Engineer: What is the target?

Analyst: ACP phosphodiesterase from Cerasicoccus, possibly just one domain of it. The site is mostly helical, with some adjoining loops. Nothing here is measured: structures and binding outcomes all come from a model.

Engineer: The target sequence is: MNWLAHVTLSPPNCEMQLGNLLADLLKGRKWPEMSDDLSAGIKLHYRIDHYTDSHELWKRSCRRLSERGYLRGVVIDVVYDHFLTKHWMNFATQSMRDFLDDFYVETEQHTEGLPDDARAFVESLVESDRLGRYGDPKSIHLAMARIDERLSERIRRRETMTQYIPLLVDAYDGIEEDFLEFFPQLMAHANAAEEPKAMFC

The starting nanobody is: EVQLQESGGGLVQAGGSLRLSCAASGSSISDLNMGWYRQAPGKQREVVAVILSDGFTSYVDSVKGRFTISRDNAKNTVYLQMNSLKPEDTAVYYCNVVRFGSRTDAEWGKGTLVTVSS

Backbone model:
């Protein structure tokens, strides 16, 4: 799953949401002021990714896109965030706009304790409303192009994210079906794997 | 604010059926996504089935075709019909709200034990 899903699958605790969002960027770093909630969010990130990567519906989505491909899983994760945006009201009682605005406001209280690169990333993400942009199918292309800009030269020589766009057009409806069946199971898994309420007492 | 009580568990032979109930109180579940979970001894709690507030259902592969989740909003209750039970289905079964975003949580109940004998 990508950034939007990771924030939304977290408990309504900004530090956990940030830990889940930032886990890949943080690369296992630890520091003395690192909160327990941030650490719990990082753990939740890896549990979500492990469940997703091992799930037959996600694997089926990857195969619908292409038989092979180094980046096909990353493409499916971006497309799943798009489908989350598209189908948001199937899963939530709060509008996506209200959810994101609440998250963005809360982040202002919690970025001081982050490493400089993580703080800059969060501030840029909030300023540009990056999570709010997945709803338009044209924004999938833009999200893929942004990832291509960050690929190492070695990976880019093998393939790019945007090379998958014609294949995605053909597989779009099938991947949407897979997402709609998969995401409720992922939501439940994220809840089932959470620590007992002792963290909030 | 939502309190949940599971019932309907028991001892059943393989191939048998049971119907679990999850009675909610304190607030209506009609706008909530609901799920059934199970926990076998020494294992983590795992999702079994989910029903969204609009009635859409989703099942993990190990129970698909055998289990049916349903809801009766007038009774504020969620059900799990379990058919063709296997010894591997032996666990304590729990229901809970399936949270998305910043919505209301419920505490885990005591669950209801299902034992499937061979």
């Amino acid at each position: 799953m990508n950034w939007l899903a990771h924030v939304t699958l977290s408990p309504p605790n900004c530090e956990m949401q940030l830990g889940n969002l930032l886990a890949d960027l943080l690369k296992g770093r630890k520091w003395p002021e690192m909160s327990d909630d941030l650490s719990a969010g990082i753990k939740l990130h890896y549990r979500i990714d492990h469940y997703t990567d091992s799930h037959e519906l996600w694997k089926r989505s990857c195969r619908r896109l292409s038989e092979r491909g180094y980046l096909r899983g990353v493409v499916i994760d971006v497309v799943y965030d798009h489908f989350l945006t598209k189908h948001w009201m199937n899963f939530a009682t709060q509008s996506m706009r209200d959810f994101l605005d609440d998250f963005y406001v809360e982040t202002e209280q919690h970025t001081e304790g982050l490493p400089d690169d993580a703080r800059a990333f969060v501030e840029s993400l909030v300023e540009s409303d990056r999570l709010g942009r997945y709803g338009d199918p044209k924004s999938i292309h833009l999200a893929m192009a942004r990832i291509d800009e960050r690929l190492s030269e070695r990976i880019r020589r093998r393939e790019t994210m945007t090379q998958y766009i014609p294949l995605l057009v053909d597989a779009y409806d099938g991947i949407e079906e897979d997402f709609l069946e998969f995401f409720p199971q992922l939501m439940a898994h994220a809840n089932a794997a959470e620590e007992p309420k002792a963290m909030f007492c | 604010e939502v309190q949940l009580q599971e019932s309907g568990g028991g001892l059943v032979q393989a191939g048998g059926s049971l119907r679990l109930s999850c009675a909610a109180s304190g607030s209506s579940i009609s706008d909530l996504n609901m799920g059934w979970y199970r926990q076998a001894p020494g294992k983590q709690r795992e999702v079994v089935a989910v029903i969204l507030s609009d009635g859409f259902t989703s099942y993990v592969d190990s129970v698909k075709g055998r289990f049916t989740i349903s809801r009766d909003n007038a009774k504020n209750t969620v059900y799990l019909q379990m058919n063709s039970l296997k010894p591997e289905d032996t666990a304590v079964y729990y229901c809970n709200v399936v949270r998305f975003g910043s919505r209301t949580d419920a505490e885990w109940g005591k669950g209801t034990l299902v034992t499937v004998s061979s």

Analyst: Numbering runs sequentially along each chain, with no antibody scheme. The nanobody's CDR2 and framework lie against the target helix spanning Leu180 to Ala192, while CDR3 reaches toward target Thr8, Trp88 and Phe91. Each step modifies the incumbent, the best design so far.

Engineer: Is R99F a gain, a loss or neutral for binding?

Analyst: A large predicted loss. CDR3's Arg99 forms a salt bridge with target Glu194 and packs against Pro11 and Asn191. Phenylalanine contacts only Asn191, so losing the charge pair is a likely cause.

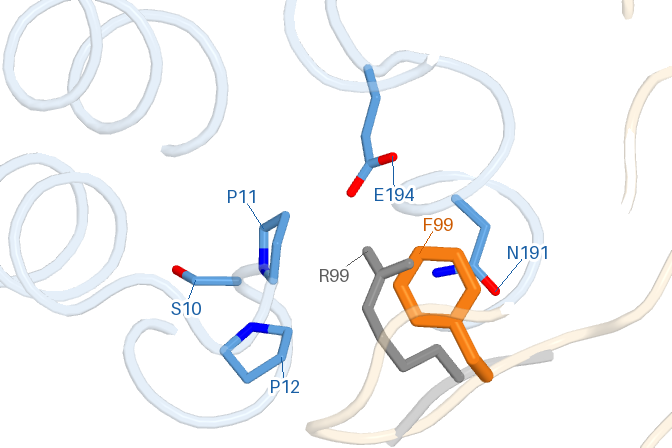
R99F near target Pro11, Asn191 and Glu194, with the old side chain gray, the new one orange and target residues blue. The close-ups each come from a single predicted structure, whose polar contacts are dashed; only those that persist from model to model count as bonds in the text.

Engineer: Does F56W make a tighter or looser binder?

Analyst: Tighter, by prediction, and it becomes the incumbent. In CDR2, Phe56 rests on target Leu180, Glu181 and Pro184. Tryptophan packs only on Leu180 but hydrogen-bonds to its backbone. The indole NH, which phenylalanine lacks, probably makes the difference.

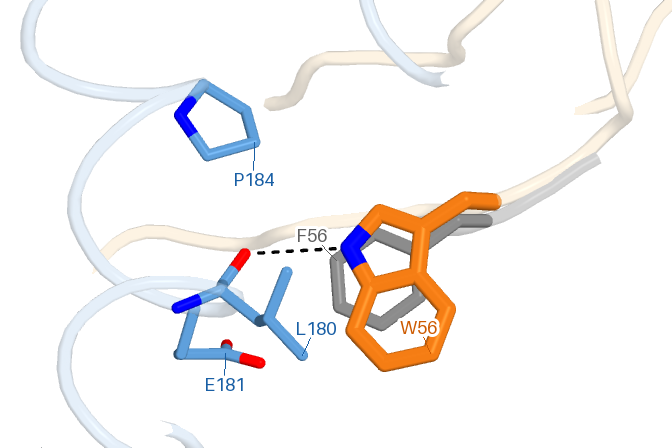
F56W beside target Leu180, Glu181 and Pro184.

Engineer: Does N33D+F100W weaken or strengthen the grip?

Analyst: It is expected to weaken it greatly, and no reliable pose emerges. CDR1's Asn33 hydrogen-bonds to the target's Phe91 backbone, and CDR3's Phe100 fills a hydrophobic pocket including target Trp88, Phe91, Phe183 and Met187. Aspartate's side chain cannot donate that bond and tryptophan may be too bulky; either could be responsible.

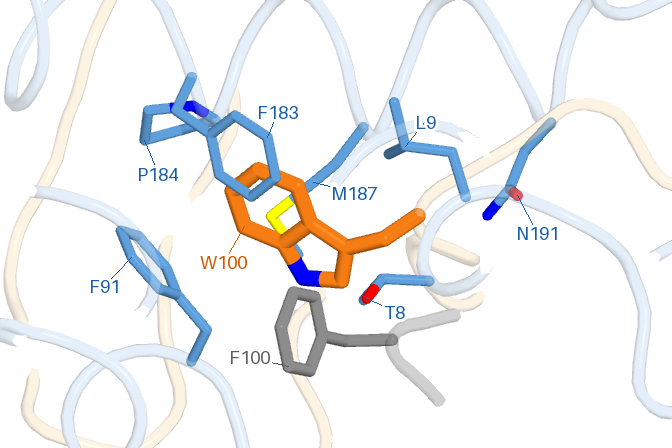
F100W overlaid on the earlier pose, near target Phe91, Phe183 and Met187.

Engineer: How would you label S58H+S102L?

Analyst: A heavy computed loss, with the binder's placement uncertain. CDR2's Ser58 hydrogen-bonds to target Gln185 and the Glu181 backbone, whereas CDR3's Ser102 only grazes the target. Histidine may crowd serine's niche, though neither substitution is isolated.

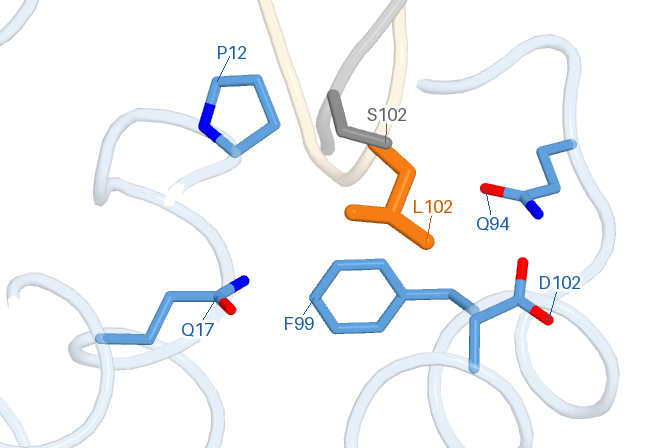
S102L near target Pro12, Gln94 and Phe99.

Engineer: Is S58L+G101S+S102V tighter or looser?

Analyst: Far looser in the model. Leu58 gives up serine's hydrogen bonds. In CDR3, Ser101 and Val102 find new ones to the target backbone from Thr8 to Ser10, but the pose shifts, and binder Asn33, Val50 and Leu52 lose contacts at target Phe91 or Pro184. The new bonds apparently cannot compensate.

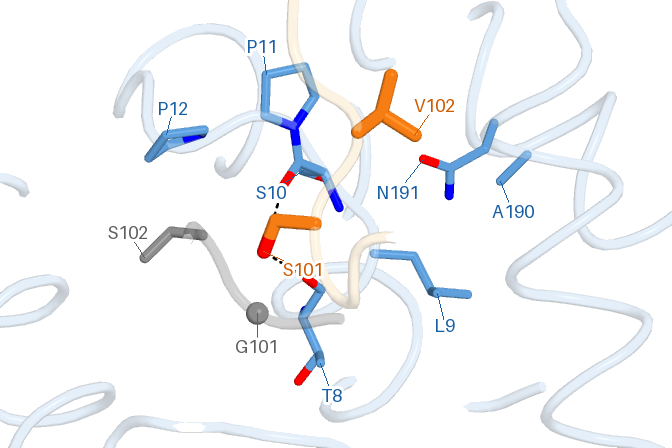
S102V and G101S near target Thr8, Leu9, Ser10 and Pro11, with the old binder overlaid on the new pose.

Engineer: What does L52F do to the grip?

Analyst: It weakens it sharply, by prediction, leaving no dependable pose. CDR2's Leu52 nestles against target Phe91 and Pro184. The chemistry stays hydrophobic, so the larger, rigid ring is the likely problem.

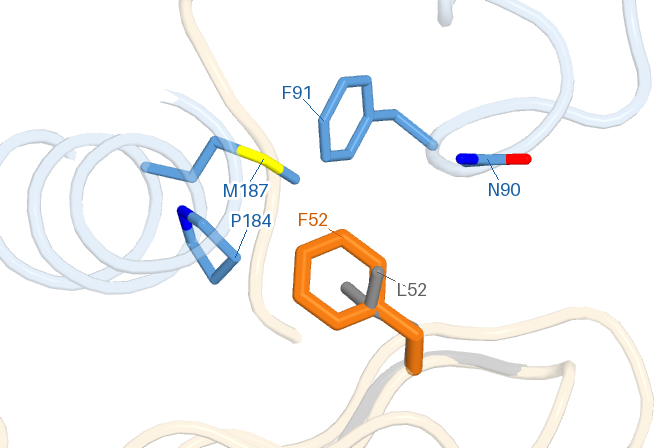
L52F overlaid on the earlier pose, near target Phe91 and Pro184.

Engineer: Gain, loss or neutral for S58N+F100M?

Analyst: A large predicted loss. Asn58 still touches target Pro184 but lacks serine's hydrogen bonds, while Met100 keeps most of the pocket contacts. Binder Tyr37 and Trp56 also lose their bonds to the target backbone. That suggests poorer seating along the helix, without singling out either substitution.

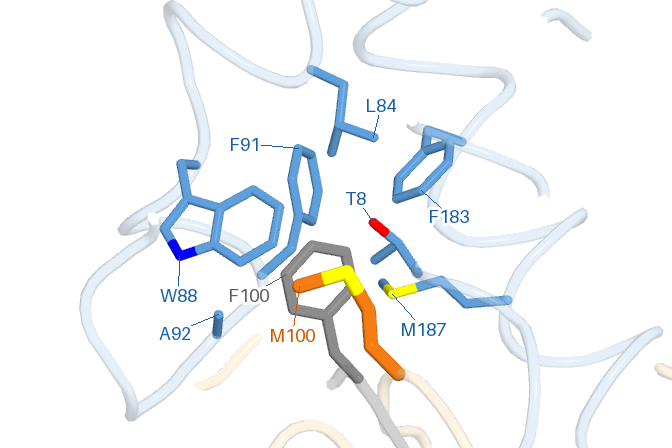
F100M among target Trp88, Phe91, Phe183 and Met187.

Engineer: Does L52T+S58A+G101S bind more tightly or more loosely?

Analyst: Much more loosely, the model predicts, and it settles on no pose. Threonine offers less hydrophobic surface to target Phe91 and Pro184, alanine removes Ser58's hydroxyl, and serine restricts a flexible glycine. Any could contribute.

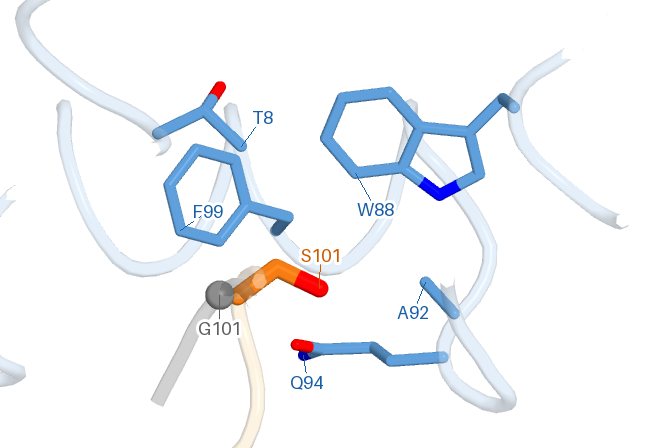
G101S near target Thr8, Trp88 and Ala92.

Engineer: Is the grip weaker or stronger with F100L+D105S?

Analyst: Stronger, as modelled, so this is the new incumbent. Leu100 stays in the pocket, trading contact with target Leu84 for Leu9. Position 105 in CDR3 makes no lasting contact before or after. Leucine may fit better, but removing aspartate's charge could also matter.

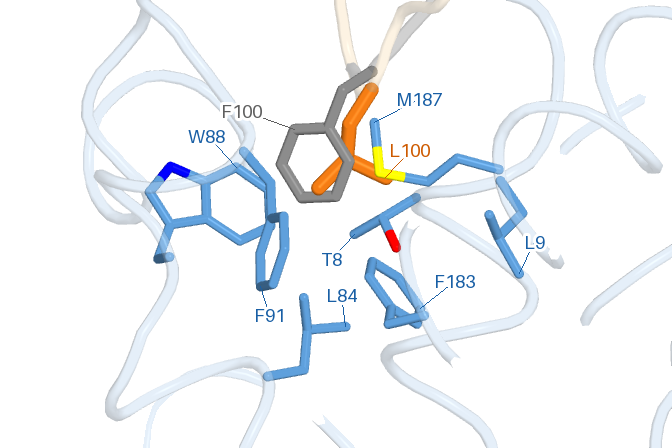
F100L among target Leu9, Leu84, Trp88, Phe91 and Met187.

Engineer: Which label fits L52F+L100F+S102R?

Analyst: A steep predicted loss, without a trustworthy pose. It restores the pocket's phenylalanine and puts a long cation where Ser102 skims target Pro12. L52F is already damaging alone, so this says little about the other two.

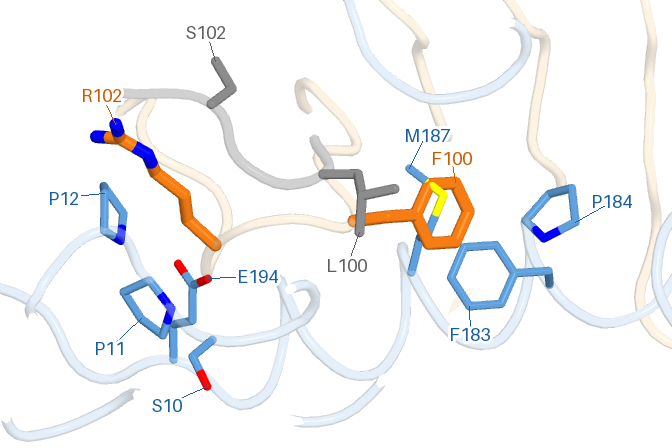
L100F and S102R overlaid on the earlier pose, near target Pro12, Phe183 and Met187.

Engineer: Tighter or looser with D31N+V97H?

Analyst: Predicted to be looser. CDR1's position 31 loses a faint touch on target Thr93, and CDR3's position 97 brushes Asn191 either way. Binder Leu100 and Arg103 lose packing on target Leu9 and Pro12, respectively. CDR3 may be disturbed indirectly; the substituted residues' own contacts explain little.

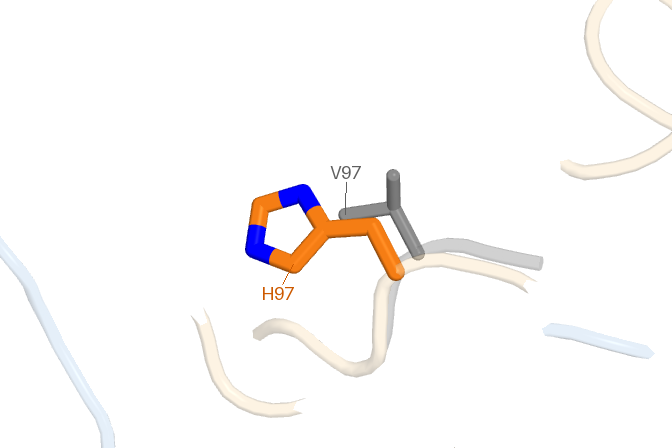
V97H, with no target residue near enough to draw.

Engineer: Does V97I+R103Q change the grip?

Analyst: The computed grip is essentially unchanged, so the incumbent stays. Ile97 grazes target Asn191 as valine does, and CDR3's Gln103 drops arginine's packing on target Pro12. Binder Asn33 switches its bond from target Phe91 to Asn90, and Leu52 and Leu100 shed some packing. These rearrangements seem tolerable.

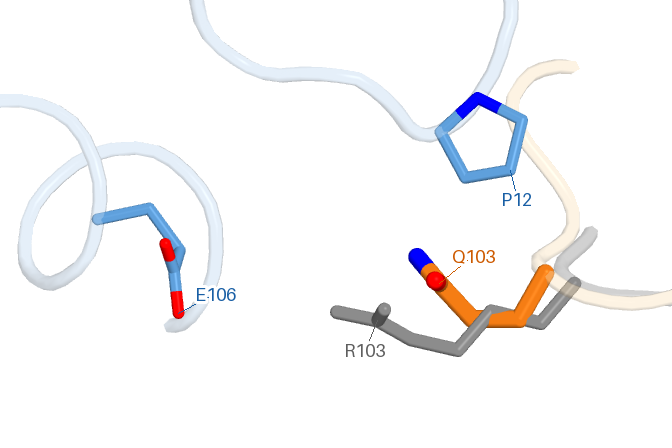
R103Q near target Pro12 and Glu106.

Engineer: Is N33D+R99Y a gain or a loss?

Analyst: A major predicted loss, with no convincing pose. It removes both the donor for the target's Phe91 backbone and the charge that pairs with target Glu194. This echoes R99F, so Asp33's share is unclear.

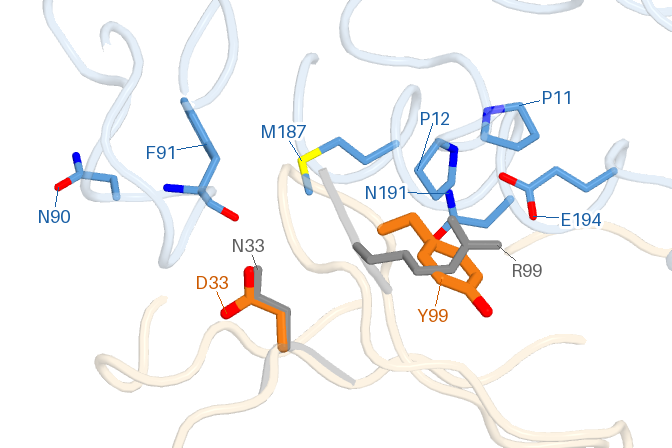
R99Y and N33D overlaid on the earlier pose, near target Phe91, Asn191 and Glu194.

Engineer: Is S58A+R99S a tighter or looser binder?

Analyst: Far looser, by prediction. Ala58 keeps its packing on target Pro184, and Ser99 keeps a backbone bond to target Asn191. Ser58's hydrogen bonds and Arg99's salt bridge are gone, suggesting that the retained contacts cannot stand in for them.

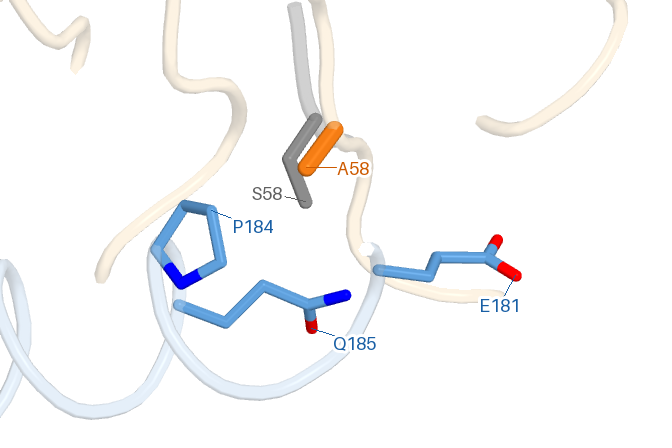
S58A beside target Glu181, Pro184 and Gln185.

Engineer: Does R99N strengthen or weaken the grip?

Analyst: It weakens the modelled grip severely. Asn99 leaves target Asn191 and Glu194 and only skims Phe91 through Thr93. Binder Val97 and Leu100 gain backbone bonds, to no avail. Aromatic and small polar replacements both fare poorly, which points to arginine's charge and reach.

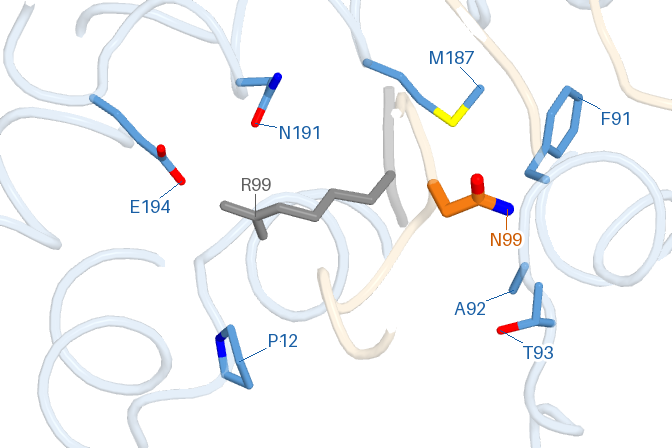
R99N near target Phe91, Thr93, Asn191 and Glu194.

Engineer: What is the label for D31N+S53K+S105P?

Analyst: A predicted gain, and all three carry forward. CDR2's Ser53 has no steady contact, but lysine reaches the backbone of target Met89 and Ala92, where its amine suits carbonyl oxygens. Pro105 adds packing on target Asn191, Asn31 still grazes Thr93, and binder Arg103 leaves target Pro12. The new contacts plausibly help, though the credit cannot be divided.

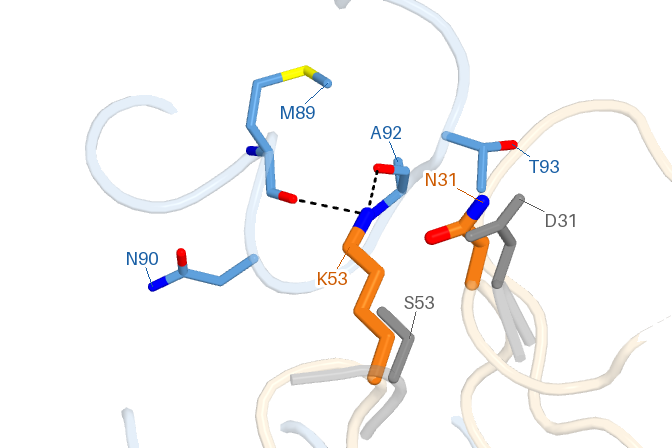
S53K and D31N near target Met89, Ala92 and Thr93.

Engineer: Does L52F+V98L+P105H come out tighter or looser?

Analyst: Much looser in the prediction. Phe52 adds contact with target Asn90, CDR3's Leu98 packs on Met187 and Ala188 like valine, and His105 loses Asn191. Despite new CDR3 bonds, binder Tyr37, Val50 and Trp56 lose contacts along the helix. The ring at 52 may be prying that face away.

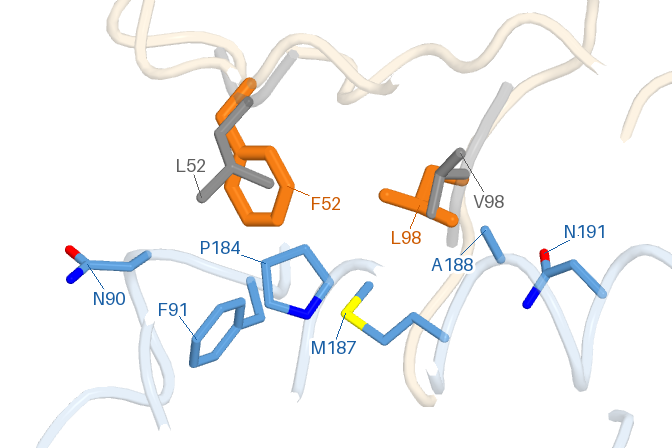
L52F and V98L near target Phe91, Pro184, Met187 and Ala188.

Engineer: Weaker or stronger with K53L+S102N+T104K?

Analyst: Weaker, the model predicts. Leucine cannot make Lys53's bonds to target Met89 and Ala92. Asn102 gains packing on target Pro12 and Phe99, while CDR3's position 104 just brushes Pro12 either way. The lost bonds are the likeliest cause, though not an isolated one.

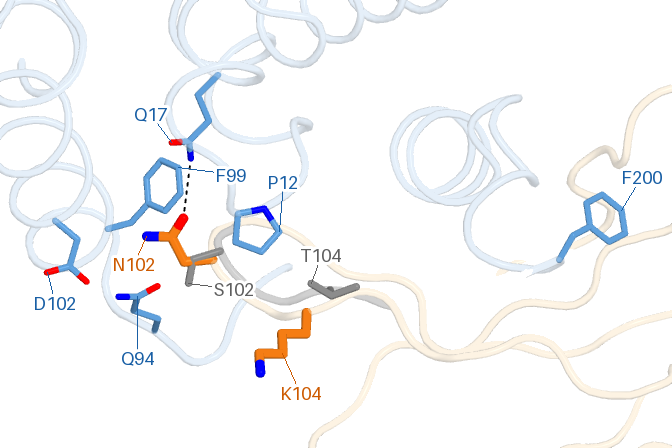
S102N and T104K near target Pro12, Gln94 and Phe99.

Engineer: Which design is best overall?

Analyst: The one carrying D31N+S53K+F56W+F100L+D105P. It is predicted to bind far better than the start, with a confidently modelled interface.

Its sequence is: EVQLQESGGGLVQAGGSLRLSCAASGSSISNLNMGWYRQAPGKQREVVAVILKDGWTSYVDSVKGRFTISRDNAKNTVYLQMNSLKPEDTAVYYCNVVRLGSRTPAEWGKGTLVTVSS

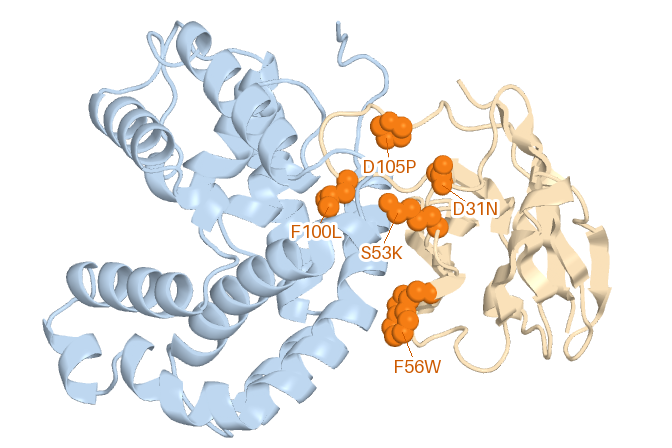
The final complex, with the target pale blue, the binder pale orange and side chains differing from the start as orange spheres.

Engineer: What does this target want from a binder?

Analyst: The predictions favor hydrophobic packing surrounded by hydrogen bonds, many to the target's backbone. On the binder, that means leucine at 100 in the pocket by target Trp88, Phe91 and Met187, with phenylalanine also accommodated, and leucine at 52 against target Phe91 and Pro184. Binder Trp56 bonds to target Leu180, while Ser58 fits beside Glu181 and Gln185. Binder Asn33 and Lys53 supply donors to the target's Met89 to Ala92 stretch, and Pro105 rests on target Asn191. The binder's Tyr37, Val47 and Trp108 add framework packing, though they are never varied.

The predictions also favor keeping Arg99, although its salt bridge to target Glu194 is not evident in the final model. They argue against phenylalanine at 52 and, less firmly because those substitutions always come with others, against replacing Ser58 or putting aspartate at 33. New CDR3 contacts do not appear to repay a loosened hold on the helix.